Side-chain swaps in an antibody Fv modelled against replication protein A3

The binder covers a patch of two loops and their adjoining strands on replication protein A3 from Percomorphaceae. One loop presents histidine, proline and threonine between flanking lysines, while the other is rich in acidic side chains.

Target sequence: MAGILDVPKPRITCSLLSQYISRPVCFVGRVEKVHPTGKTFTVADGEGKIATVELNDPLEEGLSGIVEVIGMVSNKGVLMASTYNLLREDKGIPFDLELYTEALKVIHDFPQHYPFEVAASG

Starting Fv sequence: VH: EVQLVQSGAEVKKPGESLKISCKGSGYTSTDYFDAWVRQMPGKGLEWMGMIFHDNGKTRYSPSFQGQVTISADKSITTAYLQWSSLKASDTAMYYCARMIDEDDYLQPYWGQGTLVTVSS VL: DIVMTQTPLSSPVTLGQPASISCRSSQSLDDSNGDFWFSWLQQRPGQPPRLLIYKVSDRASGVPDRFSGSGAGTDFTLKISRVEAEDVGVYYCMQIRLGRLTFGGGTKVEIK

In silico complex, binder last:
Amino acid sequence: MAGILDVPKPRITCSLLSQYISRPVCFVGRVEKVHPTGKTFTVADGEGKIATVELNDPLEEGLSGIVEVIGMVSNKGVLMASTYNLLREDKGIPFDLELYTEALKVIHDFPQHYPFEVAASG
Amino acid sequence: EVQLVQSGAEVKKPGESLKISCKGSGYTSTDYFDAWVRQMPGKGLEWMGMIFHDNGKTRYSPSFQGQVTISADKSITTAYLQWSSLKASDTAMYYCARMIDEDDYLQPYWGQGTLVTVSS
Amino acid sequence: DIVMTQTPLSSPVTLGQPASISCRSSQSLDDSNGDFWFSWLQQRPGQPPRLLIYKVSDRASGVPDRFSGSGAGTDFTLKISRVEAEDVGVYYCMQIRLGRLTFGGGTKVEIK
Repeated sequence: MAGILDVPKPRITCSLLSQYISRPVCFVGRVEKVHPTGKTFTVADGEGKIATVELNDPLEEGLSGIVEVIGMVSNKGVLMASTYNLLREDKGIPFDLELYTEALKVIHDFPQHYPFEVAASG
Repeated sequence: EVQLVQSGAEVKKPGESLKISCKGSGYTSTDYFDAWVRQMPGKGLEWMGMIFHDNGKTRYSPSFQGQVTISADKSITTAYLQWSSLKASDTAMYYCARMIDEDDYLQPYWGQGTLVTVSS
Repeated sequence: DIVMTQTPLSSPVTLGQPASISCRSSQSLDDSNGDFWFSWLQQRPGQPPRLLIYKVSDRASGVPDRFSGSGAGTDFTLKISRVEAEDVGVYYCMQIRLGRLTFGGGTKVEIK
């Protein structure tokens, strides 16, 4: 594990974007469309709902597959990315985005059984 | 109707500076960028670089990096292409191509061109 | 970097006959959703380029239906079903990716 001050960002799906406005989050989804400017791309969660990711520095290379986006949710529900990472799929075992999304819904619905969602206020 | 109007033709001597412009009108989108394109006499189209109007960030073709400066004034929807010291080899037609995001597609619009002639 | 190669370089055509222009990209132009940011431009003599075809096959406003585009992946084609005198000029394929424009080398269409 990283150092004791490393607190994970809350992991959310599209249905939670409005609850996390102006807050840092971690979002995992499948890249759906890269704008030809490279300034934005869209991602789908495991329910197929679409979020827009905006980058400070436009993409220099193409992007596809499953990404993890770390950033802030804007007032318009746009993910203002600080960084993003392509998630590597293991050999022959694709990332199960639907299962991931369902697990997150359970975690957020029952926080008393899964008390790792909330980082310190900040 | 979308219109891009470039500044007029220029006749210059080597070593002189120059700044040419491209002003847009007839659209409401703020999601656009300008590309500058060179066409040397009798030759094809060459992408020189681009600028995003909203944040001023630029990208240059390697062939033009350090040779020109691209800038913009978004308050008047105008982009600029600038040389600090012209060379005879800069003689060419220069176009702005404004890529405007309309209906989920980035549409290219072209200015009329600015002929730059550099000779002694 | 993507390289776009057009053939032929010159297409002399008898008035009223068809013309066909090919553009090949060094990399597939498919995006994540299968959409294409690929266009054809027409540059008549002494004029700026103008958009002719976008999205591979959609005609821009005011473009006659004798112009058609097709293609996918790395291979794209512009066809003129019956060349008219006003079609003389140079045709360029163009793509945009990540803020960078790439042009083919151009195909000159002329009446022989």

Residues are numbered sequentially along each chain, not by an antibody scheme. All structures and outcomes here are computed, and none is measured in an assay. Each round alters the parent sequence, meaning the best design so far, and is compared with it.

Round 1 swaps light-chain Ser32 to Leu and light-chain Gly99 to Trp. The serine rests against target Glu32, and the glycine forms a backbone hydrogen bond with target Pro36. The variant's predicted affinity sinks below that of the parent sequence. No reliable binding arrangement emerges. A bulky indole may not fit where the backbones meet, although the two swaps are not separated.

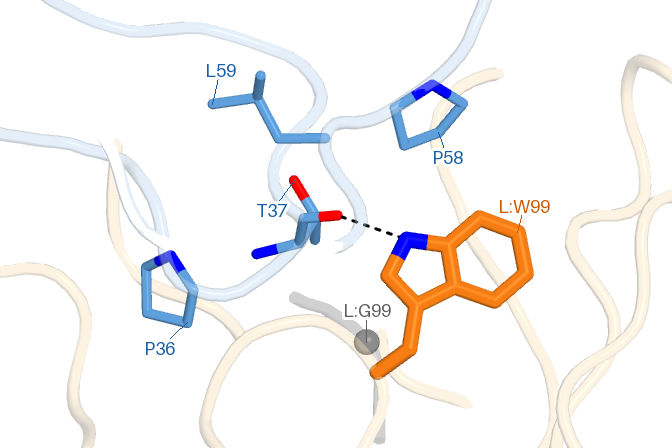
Light-chain Gly99 to Trp, with the old side chain in gray, the new one in orange, and target Pro36, Thr37, Pro58 and Leu59 in blue. These views use one predicted model apiece and draw its polar contacts as dashes; the text counts only contacts that most of the models share.

Round 2 swaps heavy-chain Asn55 to Thr and light-chain Leu98 to Val. The asparagine grazes target Lys39, while the leucine lies against target Leu59 and Glu61 and bonds through its backbone to Pro36. This binder is predicted to stick about as well as the parent sequence, which is retained. Threonine makes no lasting contact, whereas valine keeps the leucine's partners and adds target Gly38, so little of importance seems to change.

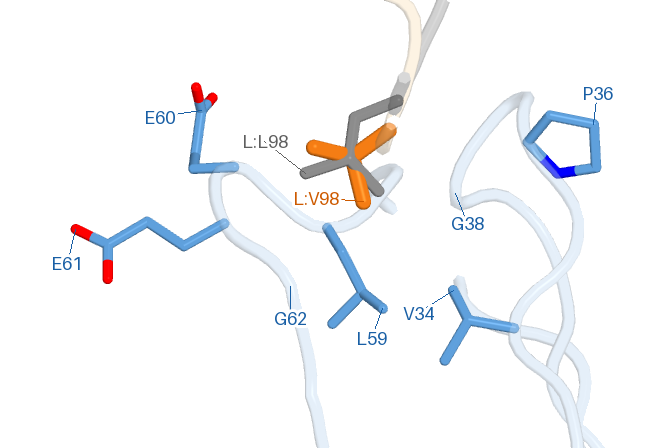
Light-chain Leu98 to Val, near target Pro36, Gly38, Leu59 and Glu61.

Round 3 swaps heavy-chain Asp101 to Thr and light-chain Arg100 to Trp. The aspartate hydrogen-bonds to target His35, and the arginine just reaches target Glu60. The modelled binder underperforms the parent sequence and cannot be placed on the target with confidence. Removing a positive charge beside the acidic loop may contribute, but either swap could be responsible.

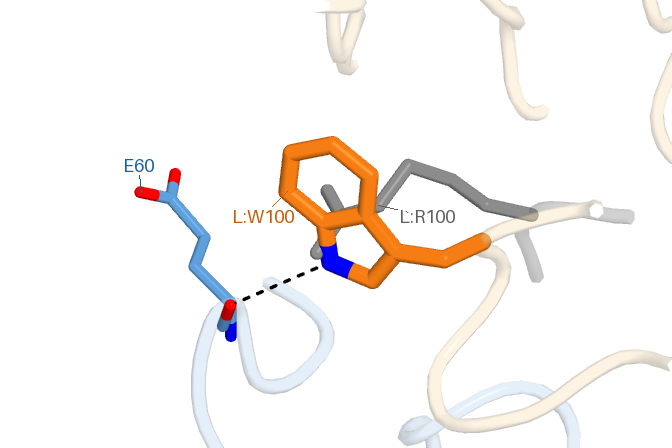
Light-chain Arg100 to Trp, beside target Glu60.

Round 4 swaps light-chain Leu98 to Tyr, replacing the side chain that meets target Leu59 and Glu61. Computed affinity holds roughly steady, and the parent sequence stays. Tyrosine keeps those contacts and the backbone bond to target Pro36, and also reaches target Val34, Glu60 and Gly62. The wider coverage brings no clear gain, suggesting that the backbone matters more here than side-chain size.

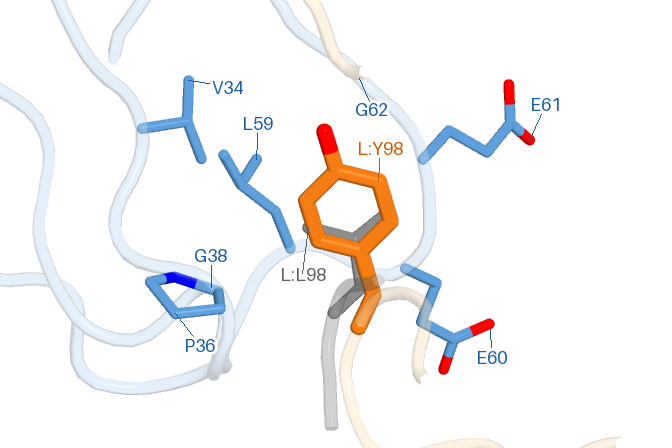
Light-chain Leu98 to Tyr, with target Val34, Pro36 and Leu59 through Gly62.

Round 5 swaps light-chain Ile96 to Leu, at a position that sits against target Pro36. Predicted affinity rises, and the variant becomes the parent sequence. Leucine still meets the proline, and light-chain Gly99 gains a backbone hydrogen bond to target Thr37. Meanwhile, heavy-chain Asp101 loses its bond to target His35, and heavy-chain Leu106 leaves the proline. Moving the side-chain branch away from the backbone may let the third light-chain loop settle more closely.

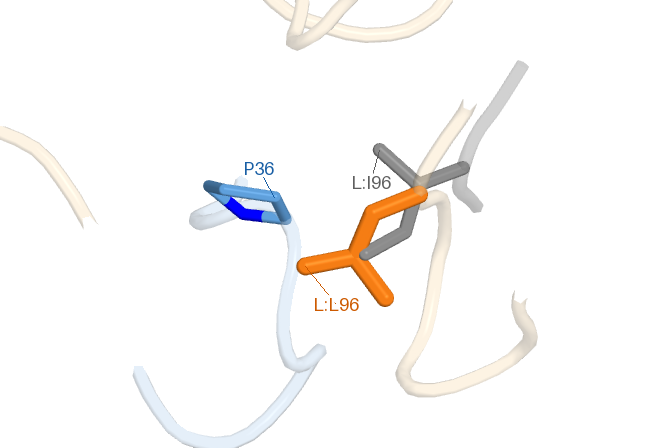
Light-chain Ile96 to Leu, beside target Pro36.

Round 6 swaps heavy-chain Asn55 to Gly and light-chain Leu96 to Tyr. The asparagine now hydrogen-bonds to the backbone of target Asn56, and the leucine touches target Pro36. This binder is expected to stick less well than the parent sequence. Neither new residue holds a steady contact, and heavy-chain Arg59 loses a salt bridge to target Glu60. Tyrosine may be too large for the space beside the proline, though the lost asparagine bond could also count.

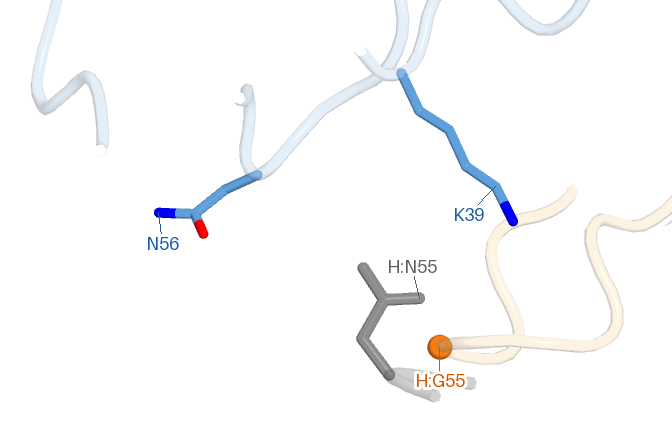
Heavy-chain Asn55 to Gly, near target Lys39 and Asn56.

Round 7 swaps light-chain Trp37 to Leu and light-chain Gly99 to Lys. The tryptophan lies against target Pro36, and the glycine pairs with the backbone of target Pro36 and Thr37. In the prediction, the binder falls far short of the parent sequence, with no dependable complex. Aromatic rings suit proline, and glycine permits close backbone approach, so both swaps plausibly disturb the grip on this loop.

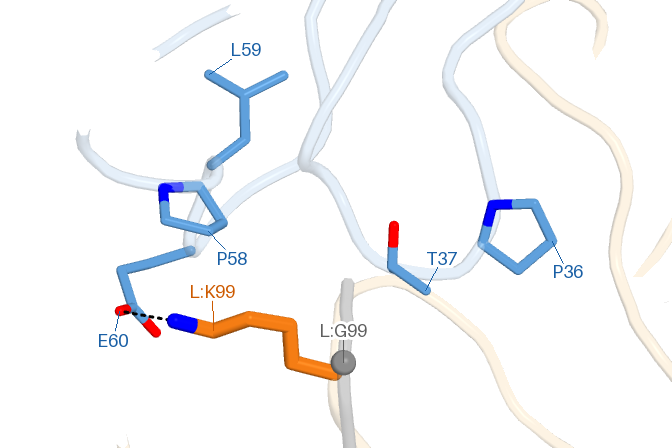
Light-chain Gly99 to Lys, with target Pro36, Thr37 and Pro58 through Glu60.

Round 8 swaps heavy-chain Phe52 to Ser and light-chain Leu96 to Val. The phenylalanine spans target Thr37, Lys39 and Pro58, while the leucine meets target Pro36. Predicted affinity declines sharply, and the binder's placement becomes uncertain. Serine is probably too small to bridge both target loops as the ring does, but the shorter valine may share the blame.

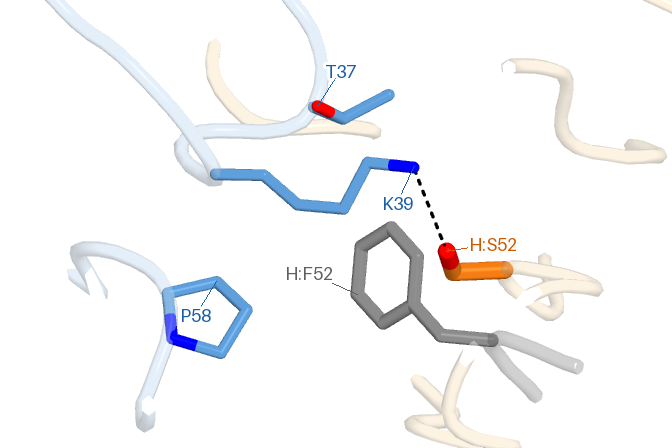
Heavy-chain Phe52 to Ser, among target Thr37, Lys39 and Pro58.

Round 9 swaps heavy-chain Lys57 to Ile and light-chain Leu98 to Ile. The lysine forms a salt bridge with target Asp57, and the leucine contacts target Pro36, Leu59 and Glu61. Computed affinity drops below that of the parent sequence. Heavy-chain Ile57 touches target Asp57 and Pro58 without pairing charges, while light-chain Ile98 keeps its predecessor's contacts and adds others. Since that light-chain position tolerates valine and tyrosine, the lost salt bridge is the likelier cause.

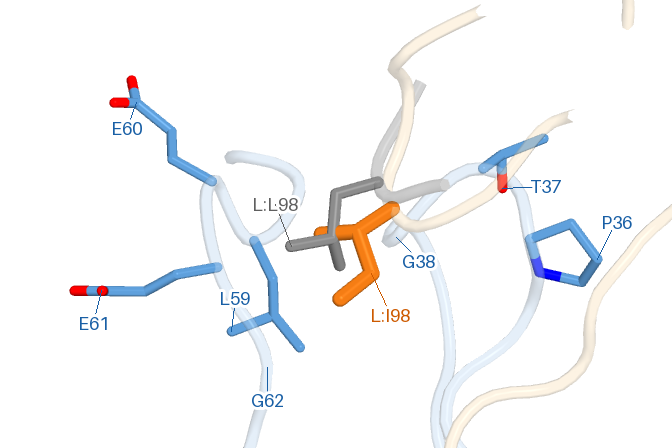
Light-chain Leu98 to Ile, near target Pro36, Leu59, Glu60 and Glu61.

Round 10 swaps light-chain Asp35 to Pro. The aspartate leans on target Lys33 and forms a salt bridge with it. The binder is predicted to hold the target more weakly than the parent sequence does. Proline makes no stable contact, light-chain Gly99 loses its bond to target Thr37, and light-chain Arg100 loses a salt bridge to target Glu60. These wider losses suggest that the rigid ring disturbs how the light chain sits, beyond simply removing a charge.

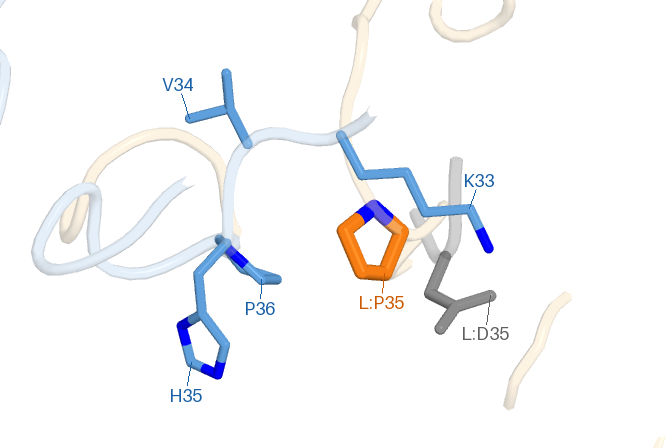
Light-chain Asp35 to Pro, alongside target Lys33 through Pro36.

Round 11 swaps heavy-chain Arg59 to Lys and light-chain Asn33 to Asp. The arginine bonds to the backbone of target Pro58 and Leu59 and pairs with Glu60, while the asparagine brushes target Lys33. The variant is predicted to outbind the parent sequence, and both swaps are carried forward. The new lysine keeps only the bond to target Leu59. Light-chain Asp33 and Asp35 both gain backbone bonds to target Val34, and the latter also meets target Pro36. Closer seating of the first light-chain loop may explain the gain, but neither swap is tested alone.

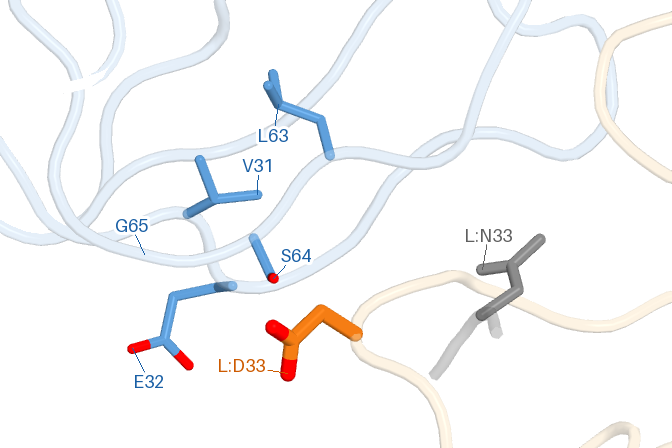
Light-chain Asn33 to Asp, with the old binder laid onto the new pose, near target Val31, Glu32, Leu63 and Ser64.

Round 12 swaps light-chain Gly99 to Asp, where the backbone bonds to target Pro36 and Thr37. Computed affinity declines steeply, and no trustworthy pose is found. This isolates the glycine's importance. Together with the tryptophan and lysine variants, it suggests that the site has little room for a side chain of any charge, or needs a backbone shape that glycine adopts most easily.

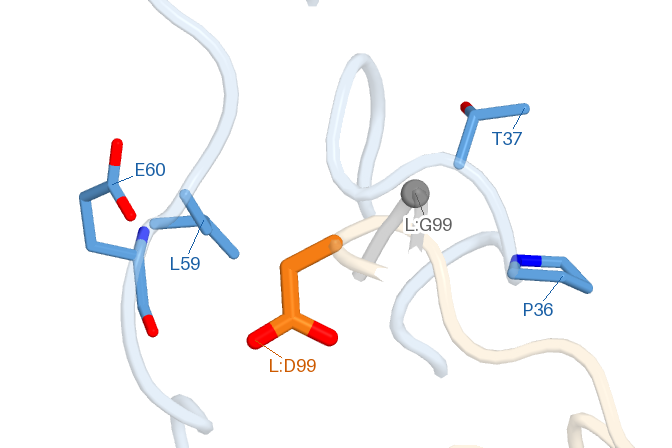
Light-chain Gly99 to Asp, with the variant laid onto the earlier design's pose, near target Pro36, Thr37, Leu59 and Glu60.

Round 13 swaps light-chain Asp33 to Lys and light-chain Asp35 to Gln. Both aspartates make backbone bonds to target Val34, and the second also touches target Pro36 and pairs with target Lys33. Predicted affinity sinks below that of the parent sequence. The new lysine finds no steady partner, and glutamine only hydrogen-bonds to target Lys33. Losing the backbone pairing is a plausible cause, to which either swap may contribute.

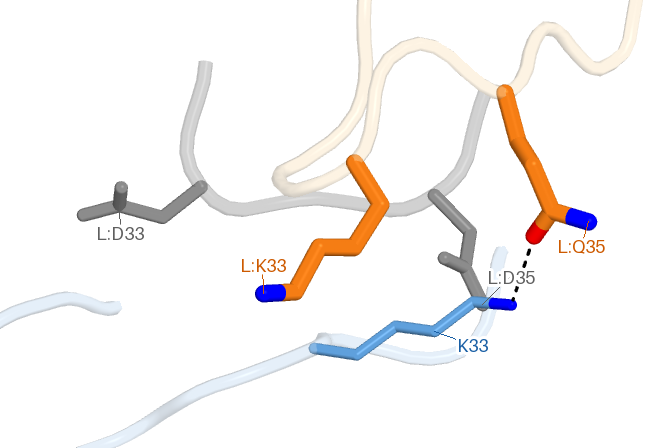
Light-chain Asp33 to Lys and Asp35 to Gln, with the old binder laid onto the new pose, beside target Lys33.

Round 14 swaps heavy-chain Lys57 to Glu and light-chain Asp35 to Thr. The old residues form salt bridges with target Asp57 and Lys33, respectively. This binder is expected to stick far less well than the parent sequence, and its position is unresolved. Glutamate would face a like charge on the acidic loop, while the branched threonine might hinder backbone pairing with target Val34. Their shares are unknown.

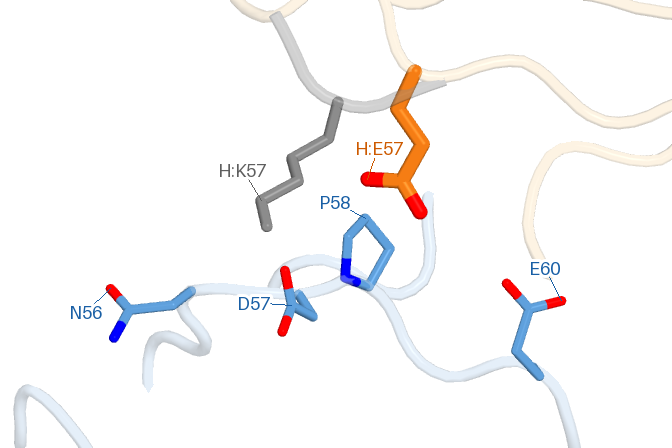
Heavy-chain Lys57 to Glu, near target Asn56, Asp57, Pro58 and Glu60.

Round 15 swaps heavy-chain Asp54 to Tyr. The aspartate forms a salt bridge with target Lys39 but also lies near the like-charged target Glu54. The modelled binder underperforms the parent sequence. Tyrosine rests on target Lys39 and bonds to the backbone of target Leu55, while heavy-chain Asp31 takes over the salt bridge. However, heavy-chain Phe52 loses touch with target Lys39, as does light-chain Leu98 with target Leu59, so the larger ring may displace useful packing.

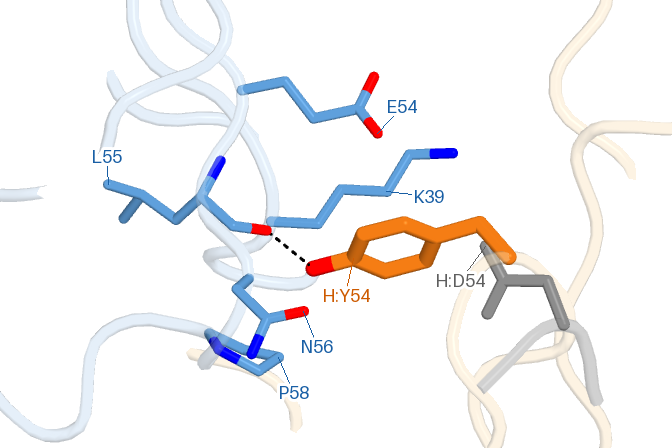
Heavy-chain Asp54 to Tyr, near target Lys39, Glu54 and Leu55.

Round 16 swaps heavy-chain Phe33 to Tyr and light-chain Asp35 to Gly. The phenylalanine touches target Thr37, and the aspartate engages target Lys33, Val34 and Pro36. Predicted affinity improves, and both swaps enter the parent sequence. Tyrosine stays against target Thr37. Glycine gives up the salt bridge but keeps the backbone bond to target Val34, while light-chain Asp33 shifts its backbone bond to target Leu63. The salt bridge thus appears dispensable here. Added flexibility may help the loop settle, though the tyrosine could equally contribute.

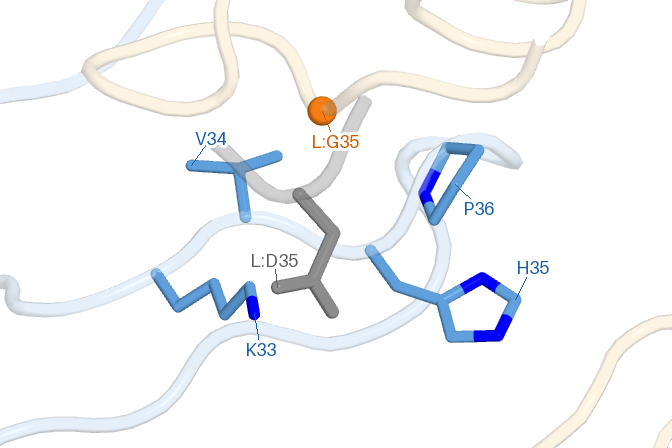
Light-chain Asp35 to Gly, alongside target Lys33 through Pro36.

Round 17 swaps light-chain Arg97 to Tyr, at a position that only skims target Pro36 and Gly62. Computed affinity falls below that of the parent sequence. Tyrosine touches the same residues just as lightly, and light-chain Asp33 loses contact with target Gly62. These small changes do not clearly explain the result.

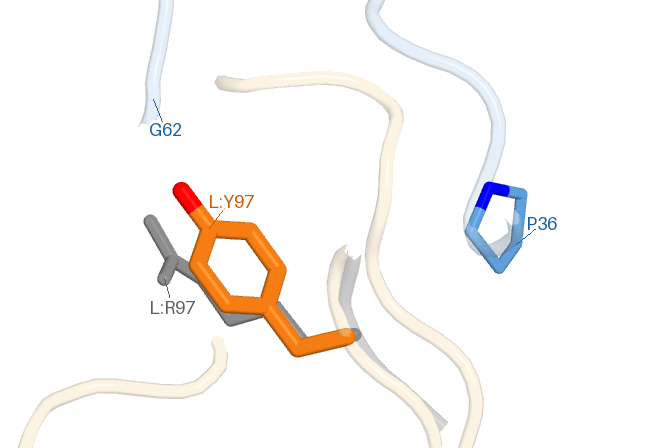
Light-chain Arg97 to Tyr, near target Pro36 and Gly62.

The best design overall comes from round 16 and is predicted to bind far better than the start. It carries heavy-chain Tyr33 and Lys59 with light-chain Asp33, Gly35 and Leu96.

Final Fv sequence: VH: EVQLVQSGAEVKKPGESLKISCKGSGYTSTDYYDAWVRQMPGKGLEWMGMIFHDNGKTKYSPSFQGQVTISADKSITTAYLQWSSLKASDTAMYYCARMIDEDDYLQPYWGQGTLVTVSS VL: DIVMTQTPLSSPVTLGQPASISCRSSQSLDDSDGGFWFSWLQQRPGQPPRLLIYKVSDRASGVPDRFSGSGAGTDFTLKISRVEAEDVGVYYCMQLRLGRLTFGGGTKVEIK

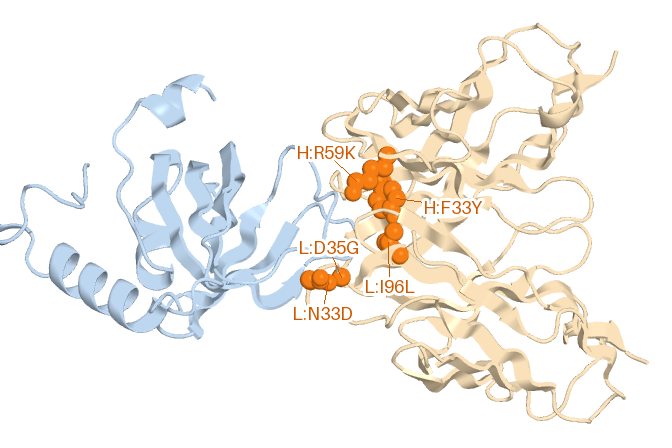
The final complex, with the target in pale blue, the binder in pale orange, and side chains that differ from the start as orange spheres.

The predictions favor a binder that meets target Val34, Pro36 and Thr37 backbone to backbone. Light-chain Gly99 is central to this fit, supported by Gly35 and the backbone of position 98 in the same chain, while light-chain Asp33 reaches target Leu63. Light-chain position 98 accepts leucine, valine or tyrosine. Light-chain Trp37 and Leu96 supply nonpolar surfaces for target Pro36, and aromatic rings at heavy-chain positions 33 and 52 cover target Thr37.

Around this core, the predictions favor positive residues along the acidic loop, namely heavy-chain Lys57 and Lys59 and light-chain Arg100, with heavy-chain Asp54 and Asp101 facing target Lys39 and His35. Single swaps argue against aspartate at light-chain position 99, proline at light-chain position 35, and tyrosine at light-chain position 97 or heavy-chain position 54. Paired swaps, with less certainty, also disfavor other side chains in place of light-chain Gly99, shrinking the aromatic contacts, and removing or reversing the charge opposite target Asp57.